Biochemist: The target is a carboxypeptidase regulatory-like domain-containing protein from Blastopirellula, possibly just one domain of it: MLLCAAVIVGLGAGCAGRNSNYPELAEVTGAVTVNGKPVENVSIMFDPESGGHASHGLTDAAGKFRLKYTGSTHGAELGPHKVTFIYGDADGPADVLPRKYADQTSSMNAEVTQEGPNEFTFDLKGK

The starting binder is a nanobody, numbered sequentially along its chain rather than by an antibody scheme: DVQLVESGGGVVQPGGSLRLSCVASGYTGILPYVGWYRQAPGKEREKVAHIELHGTTKYADSAKGRFTISRDESKNTVYLQMNSLRPEDTAAYYCRAITWRRNSDYWGQGTLVTVSS

Predicted complex (target, then binder):
Amino acid sequence: MLLCAAVIVGLGAGCAGRNSNYPELAEVTGAVTVNGKPVENVSIMFDPESGGHASHGLTDAAGKFRLKYTGSTHGAELGPHKVTFIYGDADGPADVLPRKYADQTSSMNAEVTQEGPNEFTFDLKGK
Amino acid sequence: DVQLVESGGGVVQPGGSLRLSCVASGYTGILPYVGWYRQAPGKEREKVAHIELHGTTKYADSAKGRFTISRDESKNTVYLQMNSLRPEDTAAYYCRAITWRRNSDYWGQGTLVTVSS
């Protein structure tokens, strides 16, 4: 059976013609500020405009993040992404993010390239 | 549409254990926030624990050391392991989630936990 899957590139071993692969990914890092000040515990989603699989980040105490694609795999798909933000504690202060980002009536964009560097700074301005 | 279904409640003696499950349907991917809340009759609803994106957990003081929140991403399920249960843990327990779509706030219908001899 010539359709036995190779192990490489996320393929499972087997003869069932498995096609479980990750697309090409690039590392993505960055920072989030609110009106110029770093914010911790903000969840970030990079949603590929192609309709692929989203990547997620979480800001640290310095407001910095690194995207995770799935499981323990880091990075994001190449191409343009819609970027949205959620404060990570639903019972925390209600005004950590400006309202338009908190209720997602506004978003930001990012282009992830193979060549990089894919380092993005997002300054969420407003009240 | 996202729906949250809790299970695992029941009647248990003081000192006993229960594991609650919250299964999210109508949503794929990692939920950025899932929390367990409880409400005893005549009392305000209070947070027990929550788990955030990438696994950060936080606990109410009443739950620390006895309860553990965890996530199984492959089953889109969040658990609350409750050990050393006390009569004051008697309440309806609710799962709450925030999704990436529309920043919506979702609640389950609850599962009853009764701790009595």
């Amino acid at each position: 059976m010539l359709l036995c899957a190779a192990v490489i590139v996320g393929l499972g071993a087997g003869c069932a013609g498995r096609n479980s692969n990750y697309p090409e990914l690039a590392e993505v890092t960055g920072a989030v500020t609110v009106n110029g000040k770093p914010v911790e515990n903000v969840s970030i989603m990079f949603d590929p405009e192609s309709g692929g699989h989203a990547s997620h980040g979480l800001t640290d105490a310095a407001g910095k993040f690194r995207l995770k694609y799935t499981g323990s795999t880091h990075g994001a798909e190449l191409g343009p992404h819609k970027v949205t933000f959620i404060y990570g504690d639903a019972d925390g202060p209600a005004d950590v993010l400006p309202r338009k980002y908190a209720d997602q009536t506004s978003s930001m964009n990012a282009e992830v390239t193979q060549e990089g560097p894919n380092e993005f700074t997002f300054d969420l301005k407003g009240k | 549409d996202v729906q949250l279904v809790e299970s695992g409640g029941g009647v248990v003696q003081p000192g006993g254990s229960l594991r609650l499950s919250c299964v999210a349907s109508g949503y794929t991917g990692i939920l950025p926030y899932v929390g367990w809340y409880r409400q005893a009759p005549g009392k305000e609803r209070e947070k027990v624990a929550h788990i955030e994106l990438h696994g950060t957990t936080k606990y109410a003081d009443s739950a620390k050391g006895r309860f553990t929140i965890s996530r199984d991403e492959s089953k889109n399920t969040v658990y609350l392991q409750m050990n050393s249960l006390r009569p004051e843990d008697t309440a309806a327990y609710y799962c709450r989630a925030i999704t990436w779509r529309r920043n919506s706030d979702y609640w389950g219908q609850g599962t009853l936990v009764t701790v009595s001899s």

What does the site look like?

Structural biologist: The target presents strands carrying S43, M45, H56, L58 and I86, beside an acidic loop with D89, A90 and D91. All structures and binding outcomes here are computed, not measured in a lab.

Biochemist: Each variant comes from the best design so far, the parent. Is binding enhanced by W100Y with N103Y?

Structural biologist: No, it is predicted to be greatly diminished. In the binder's CDR3, W100 lies against the target's S43, I44, M45, H56 and I86, while N103 makes no stable contact. The variant has no reliable placement. Tyrosine's hydroxyl may suit this largely nonpolar patch poorly, but either replacement could be responsible.

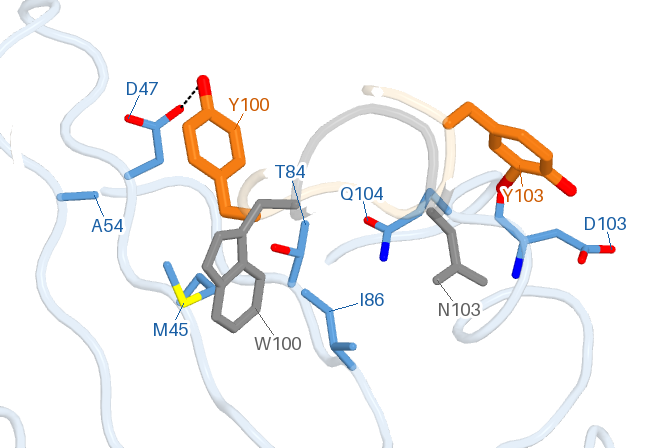
W100Y and N103Y near target M45, I86 and Q104, with old side chains gray, new ones orange and target residues blue. Dashes in these pictures mark polar contacts in a single prediction; the text counts only contacts that most of the models share.

Biochemist: Does Y33P improve complementarity at the interface?

Structural biologist: No, predicted binding worsens sharply. Y33, in CDR1, rests on the target's D89 and A90 and hydrogen-bonds to D91. With proline, no dependable complex emerges, probably because it removes the aromatic ring and constrains the backbone.

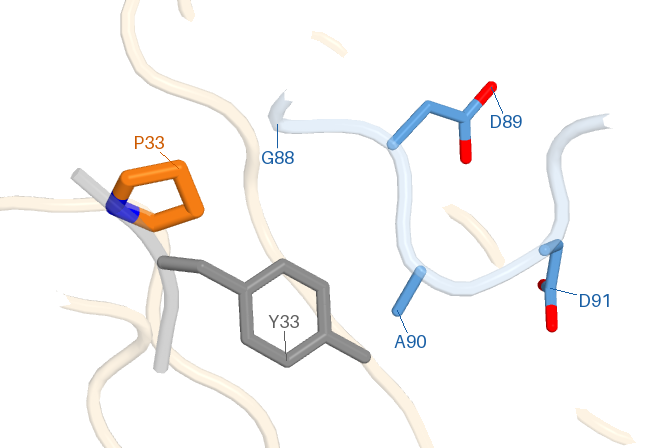
Y33P beside target D89, A90 and D91.

Biochemist: Would you expect I98L to destabilise the complex?

Structural biologist: No, the complex is likely much stabilised, and this becomes the parent. In CDR3, isoleucine touches the target's I86 and A90, whereas leucine here touches only A90. Binder R96 also settles against A90, while binder E52 loses the target's N41 and G88. Moving the side chain's branch outward may ease the fit, but the contacts don't explain so large a gain.

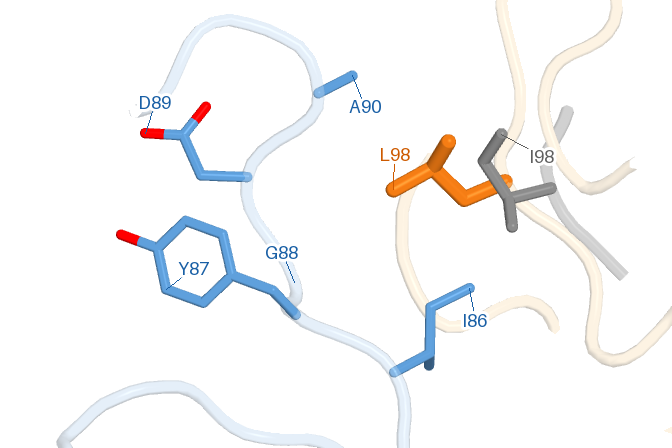
I98L near target I86 and A90.

Biochemist: Do G29N, G55W and W100F leave binding intact?

Structural biologist: Yes, and they are predicted to improve it, so all are carried forward. F100 keeps tryptophan's contacts with the target's S43, I44, M45, F85 and I86 and adds T84, suggesting that a smaller nonpolar ring fits well. N29, in CDR1, newly reaches target M45, while W55, in CDR2, makes no lasting contact. Binder E52 regains its contacts, and Y33 loses its hydrogen bond. No replacement can take sole credit.

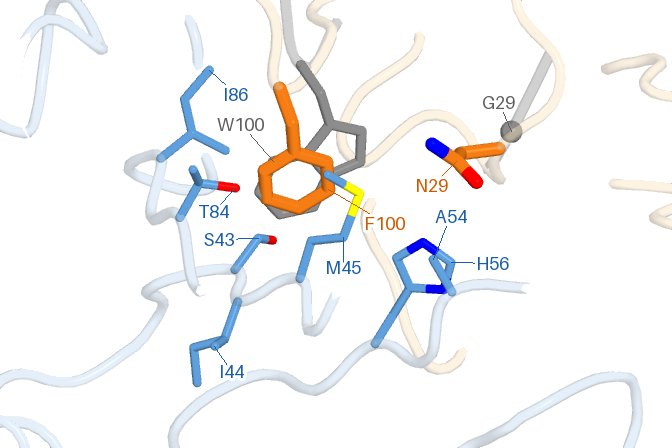
W100F and G29N with target S43, M45, T84 and I86.

Biochemist: Describe the binding consequence of N29K with H50F.

Structural biologist: None, to judge by the prediction, so the parent stays. K29 still lies against the target's M45 and adds a salt bridge to its D47. In CDR2, however, F50 gives up histidine's contact with target D89. The changes may cancel, or neither may matter much.

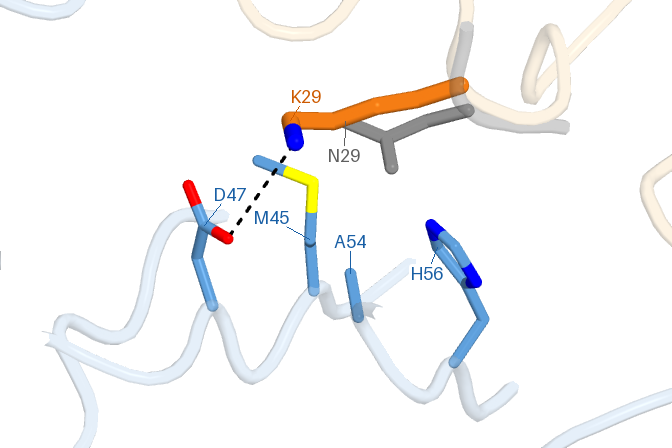
N29K near target M45 and D47.

Biochemist: Is the nanobody a worse binder after Y33P and R102D?

Structural biologist: Yes, it is predicted to bind far worse. In the parent, Y33 covers the target's D89 and A90, and R102, in CDR3, leans on its Q104. The variant finds no convincing position. Y33P has this effect alone in the starting design, so the charge reversal need not be the cause.

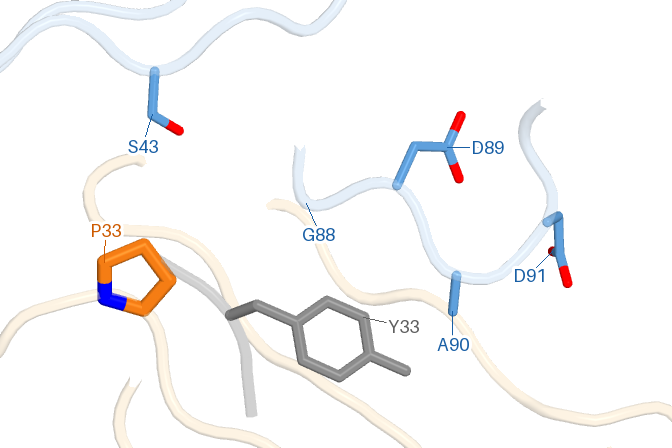
Y33P with target G88, D89, A90 and D91.

Biochemist: Is binding enhanced by Y33F, L53G and F100L together?

Structural biologist: No, computed binding is greatly diminished. F33 preserves the contacts with the target's D89 and A90. But where L53, in CDR2, covers target S43 and H56, glycine only grazes H56. L100 keeps the target's M45 and I86, adding H56 and a backbone hydrogen bond to Q104, but loses S43, I44, T84 and F85. Thinner coverage of the strands plausibly outweighs the new bonds, which include a salt bridge from binder R101 to target D47.

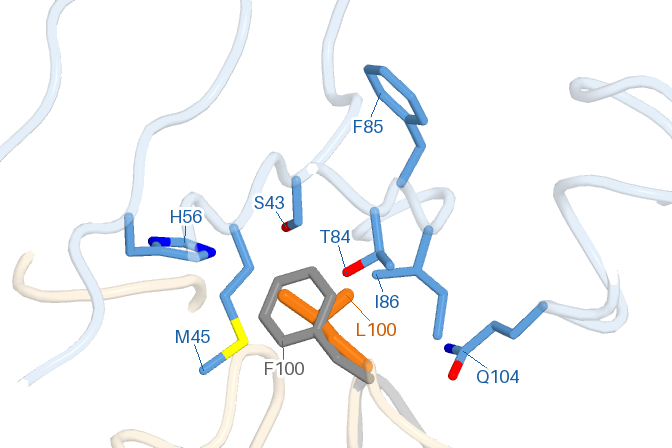
F100L among target M45, H56, I86 and Q104.

Biochemist: Do R96H and L98I improve complementarity?

Structural biologist: No, modelled binding worsens severely. The parent's R96, in CDR3, forms a salt bridge with target D91, and its L98 touches target I86 and A90. The variant cannot be placed reliably. Histidine is shorter and mostly neutral, so it probably cannot keep that bridge, and L98I reverses a favorable replacement.

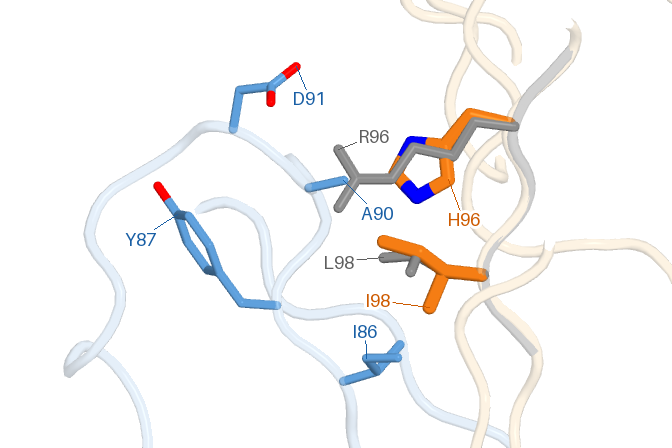
L98I and R96H, laid onto the parent's pose, near target I86, A90 and D91.

Biochemist: Would you expect N29I, P32S and R102N to destabilise the complex?

Structural biologist: Yes, it is likely to be strongly destabilised. The parent's N29, P32 and R102 meet the target's M45, I86 and Q104 respectively, and the variant has no credible binding arrangement. Serine might loosen CDR1 and lose proline's nonpolar contact, though its share is uncertain.

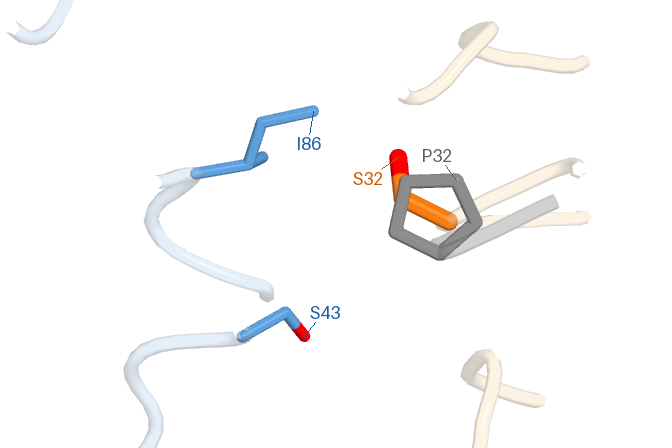
P32S near target S43 and I86.

Biochemist: Do R96L and L98V leave binding intact?

Structural biologist: No, they are predicted to impair it badly, leaving no well-defined complex. Leucine cannot supply arginine's charge to the target's D91. Valine is shorter than the leucine that reaches target I86 and A90, and branches near the backbone like isoleucine. Either could account for the loss.

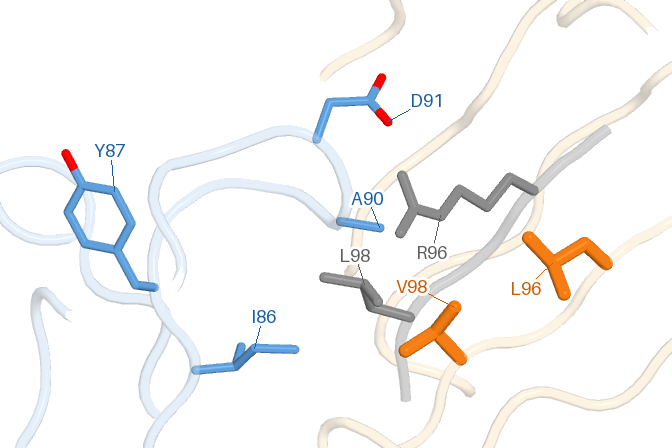
L98V and R96L with target I86, A90 and D91.

Biochemist: What is the consequence of F100V with R101Q?

Structural biologist: Decline, and a steep one in the prediction. F100 spans the target's strands, while its neighbor R101 merely brushes target Q104. The variant's position is unresolved. I suspect valine is too small to replace the ring, though the lost charge may contribute.

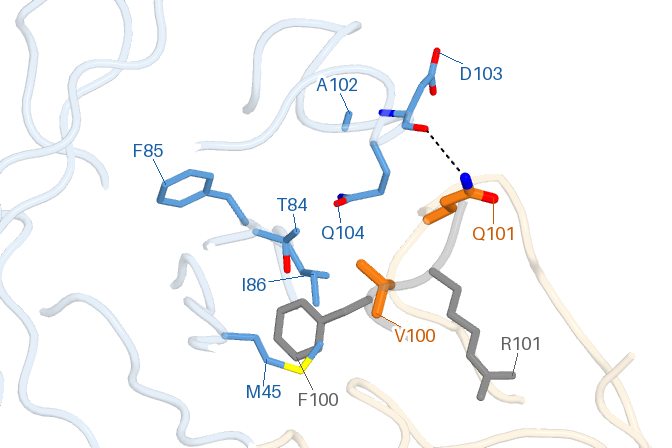
F100V and R101Q near target M45, I86 and Q104.

Biochemist: Is it a worse binder after R96E and F100Y?

Structural biologist: Yes, far worse as modelled, with no trustworthy placement. Glutamate puts a negative charge where arginine pairs with the target's D91, which should repel. Tyrosine adds a hydroxyl to the ring lying on target M45 and I86. Their effects cannot be separated.

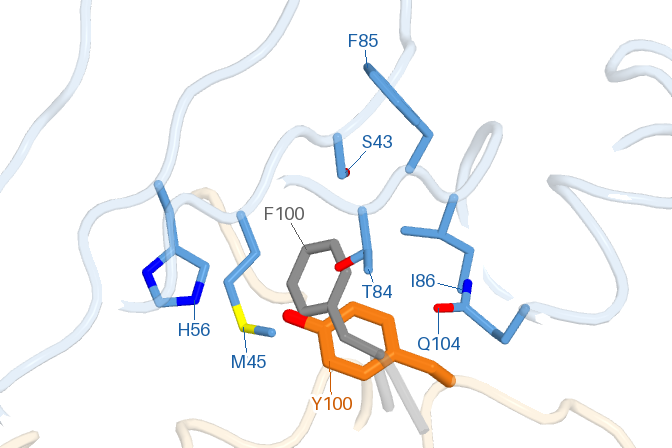
F100Y among target S43, M45, T84 and I86.

Biochemist: Is binding enhanced by Y33P, F100W and R102Y?

Structural biologist: No, it is expected to be much diminished. The parent's contacts from Y33 to the target's acidic loop, F100 to its strands and R102 to its Q104 give way to an uncertain arrangement. Tryptophan fits position 100 in earlier parents, so proline is the likelier cause.

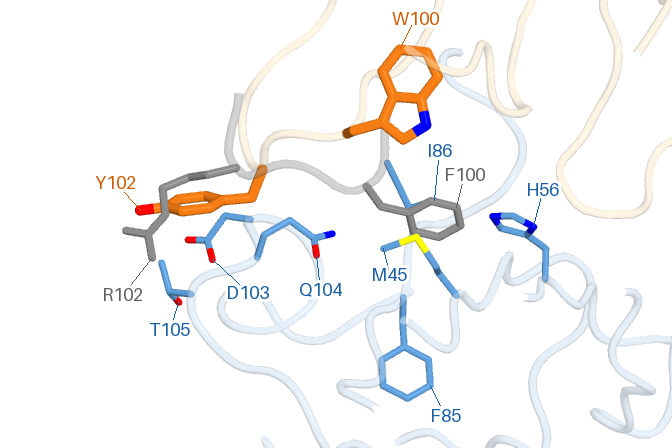
F100W and R102Y, laid onto the parent's pose, near target M45, I86 and Q104.

Biochemist: Do E52N and H54V improve complementarity?

Structural biologist: Yes, predicted binding improves, and this is the new parent. In CDR2, E52 hydrogen-bonds to target N41 but sits near the like-charged D89. Neutral N52 only skims the target's N41, L58 and G88. V54 trades histidine's contacts with target G57 and K68 for the hydrophobic L58, and binder L53 now reaches G57. Relieved repulsion and better nonpolar packing may both help.

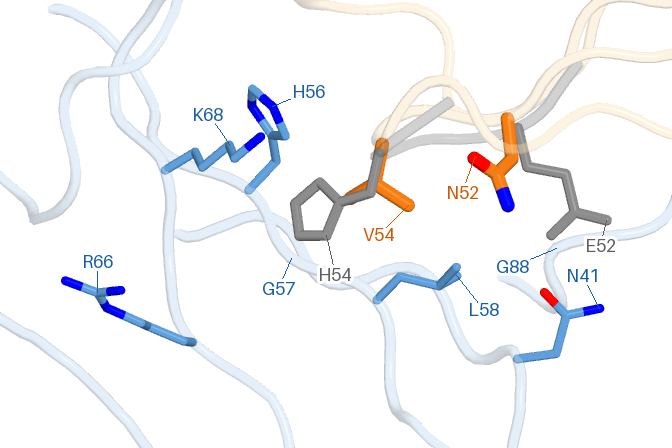
H54V and E52N near target N41, G57, L58 and K68.

Biochemist: Would you expect L31N, L53V and R102D to destabilise the complex?

Structural biologist: Yes, it is likely destabilised. The nanobody shifts, losing contacts from its N29 to target M45 and its P32 to target I86, plus the salt bridge from framework K47 to target D89. V53 keeps the target's S43 and H56 but not G57. In CDR1, N31 grazes the target's H53, H56 and Y69, where leucine has no steady contact, and D102 loses arginine's light touch around target Q104. New contacts from binder N29 to target H53 and A54 apparently don't compensate.

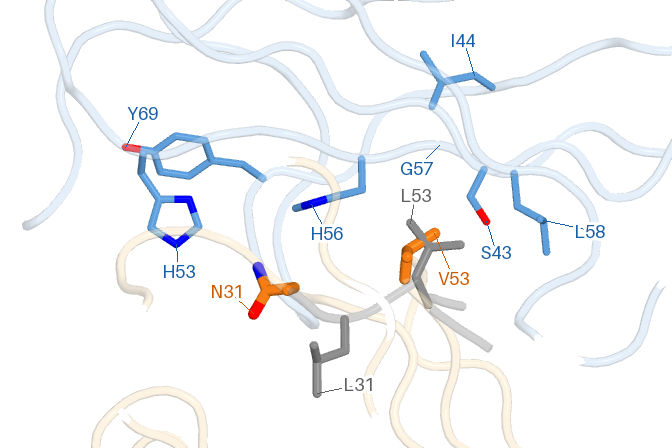
L53V and L31N near target S43, H53, H56 and Y69.

Biochemist: Do Y33P, L53V and D105T leave binding intact?

Structural biologist: No, they impair predicted binding. The nanobody shifts, with P33 meeting target I86 instead of tyrosine's partners D89 and A90. V53 again keeps target S43 and H56 without G57. T105, in CDR3, lightly touches the target's A90, G92 and P93, where aspartate makes no steady contact. Binder N29 and P32 lose their strand contacts, which may add to the cost.

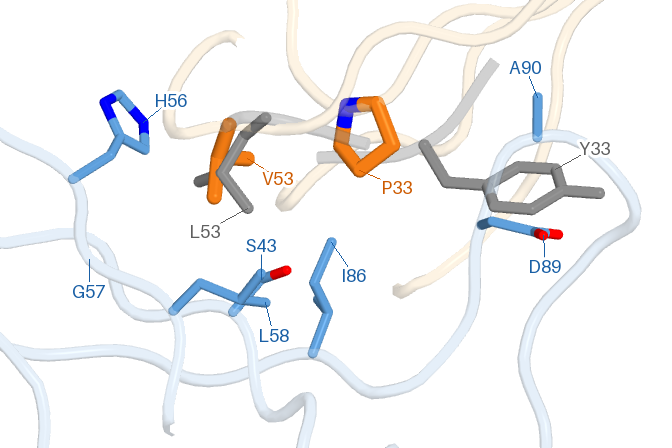
L53V and Y33P with target S43, H56, I86 and D89.

Biochemist: And, Y33P with D105T?

Structural biologist: Decline, predicted to be large. With Y33 no longer against the target's D89 and A90, no reliable complex forms, and T105 offers no rescue. Comparison with the previous variant suggests L53V softens the loss in this background, though the contacts don't show why.

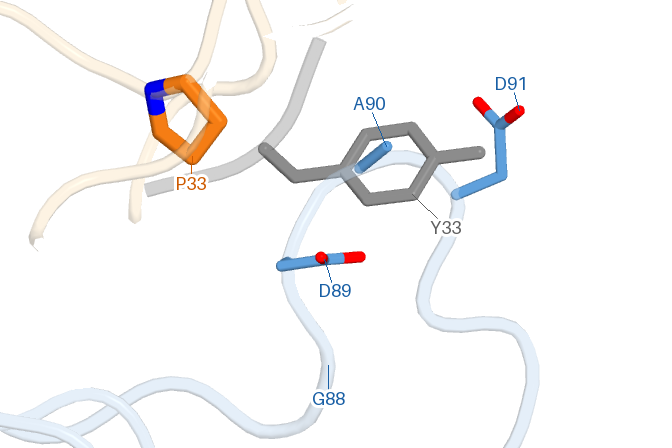
Y33P near target D89, A90 and D91.

Biochemist: Which design comes out best overall?

Structural biologist: The one carrying G29N, E52N, H54V, G55W, I98L and W100F. It has a confidently modelled interface and is predicted to bind far better than the start: DVQLVESGGGVVQPGGSLRLSCVASGYTNILPYVGWYRQAPGKEREKVAHINLVWTTKYADSAKGRFTISRDESKNTVYLQMNSLRPEDTAAYYCRALTFRRNSDYWGQGTLVTVSS

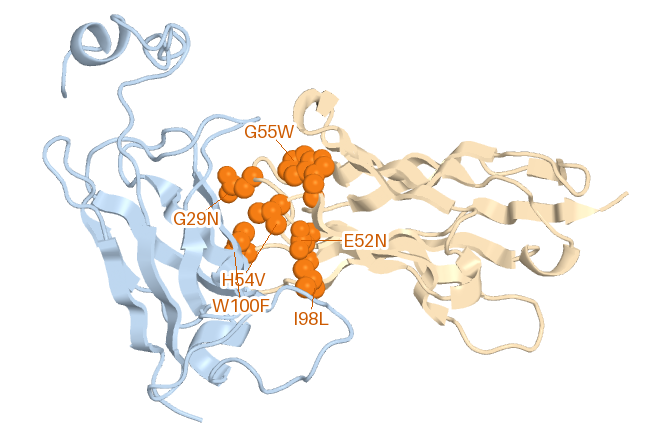
The final complex, with the target pale blue, the binder pale orange and side chains that differ from the start as orange spheres.

Biochemist: So what does this target want from a binder?

Structural biologist: The predictions favor nonpolar cover for its strands and positive charge for its acidic loop. On the strands, that means phenylalanine at binder position 100 over target M45 and I86, proline at 32 against I86, leucine at 53 over S43 and H56, and valine at 54 against L58. Leucine at 98, between target I86 and A90, is the only gain traced to a single replacement.

At the loop, they favor an aromatic ring at binder position 33 and arginine at 96. Framework K47 also pairs with target D89 and D91, and framework Y37 hydrogen-bonds to D91, though neither is varied.

They argue against proline at 33 and isoleucine at 98. More tentatively, since the evidence comes from combined replacements, they disfavor losing the charge at 96, tyrosine or smaller aliphatic side chains at 100, shrinking 53 or 98, and an acidic side chain at 52, close to the target's D89.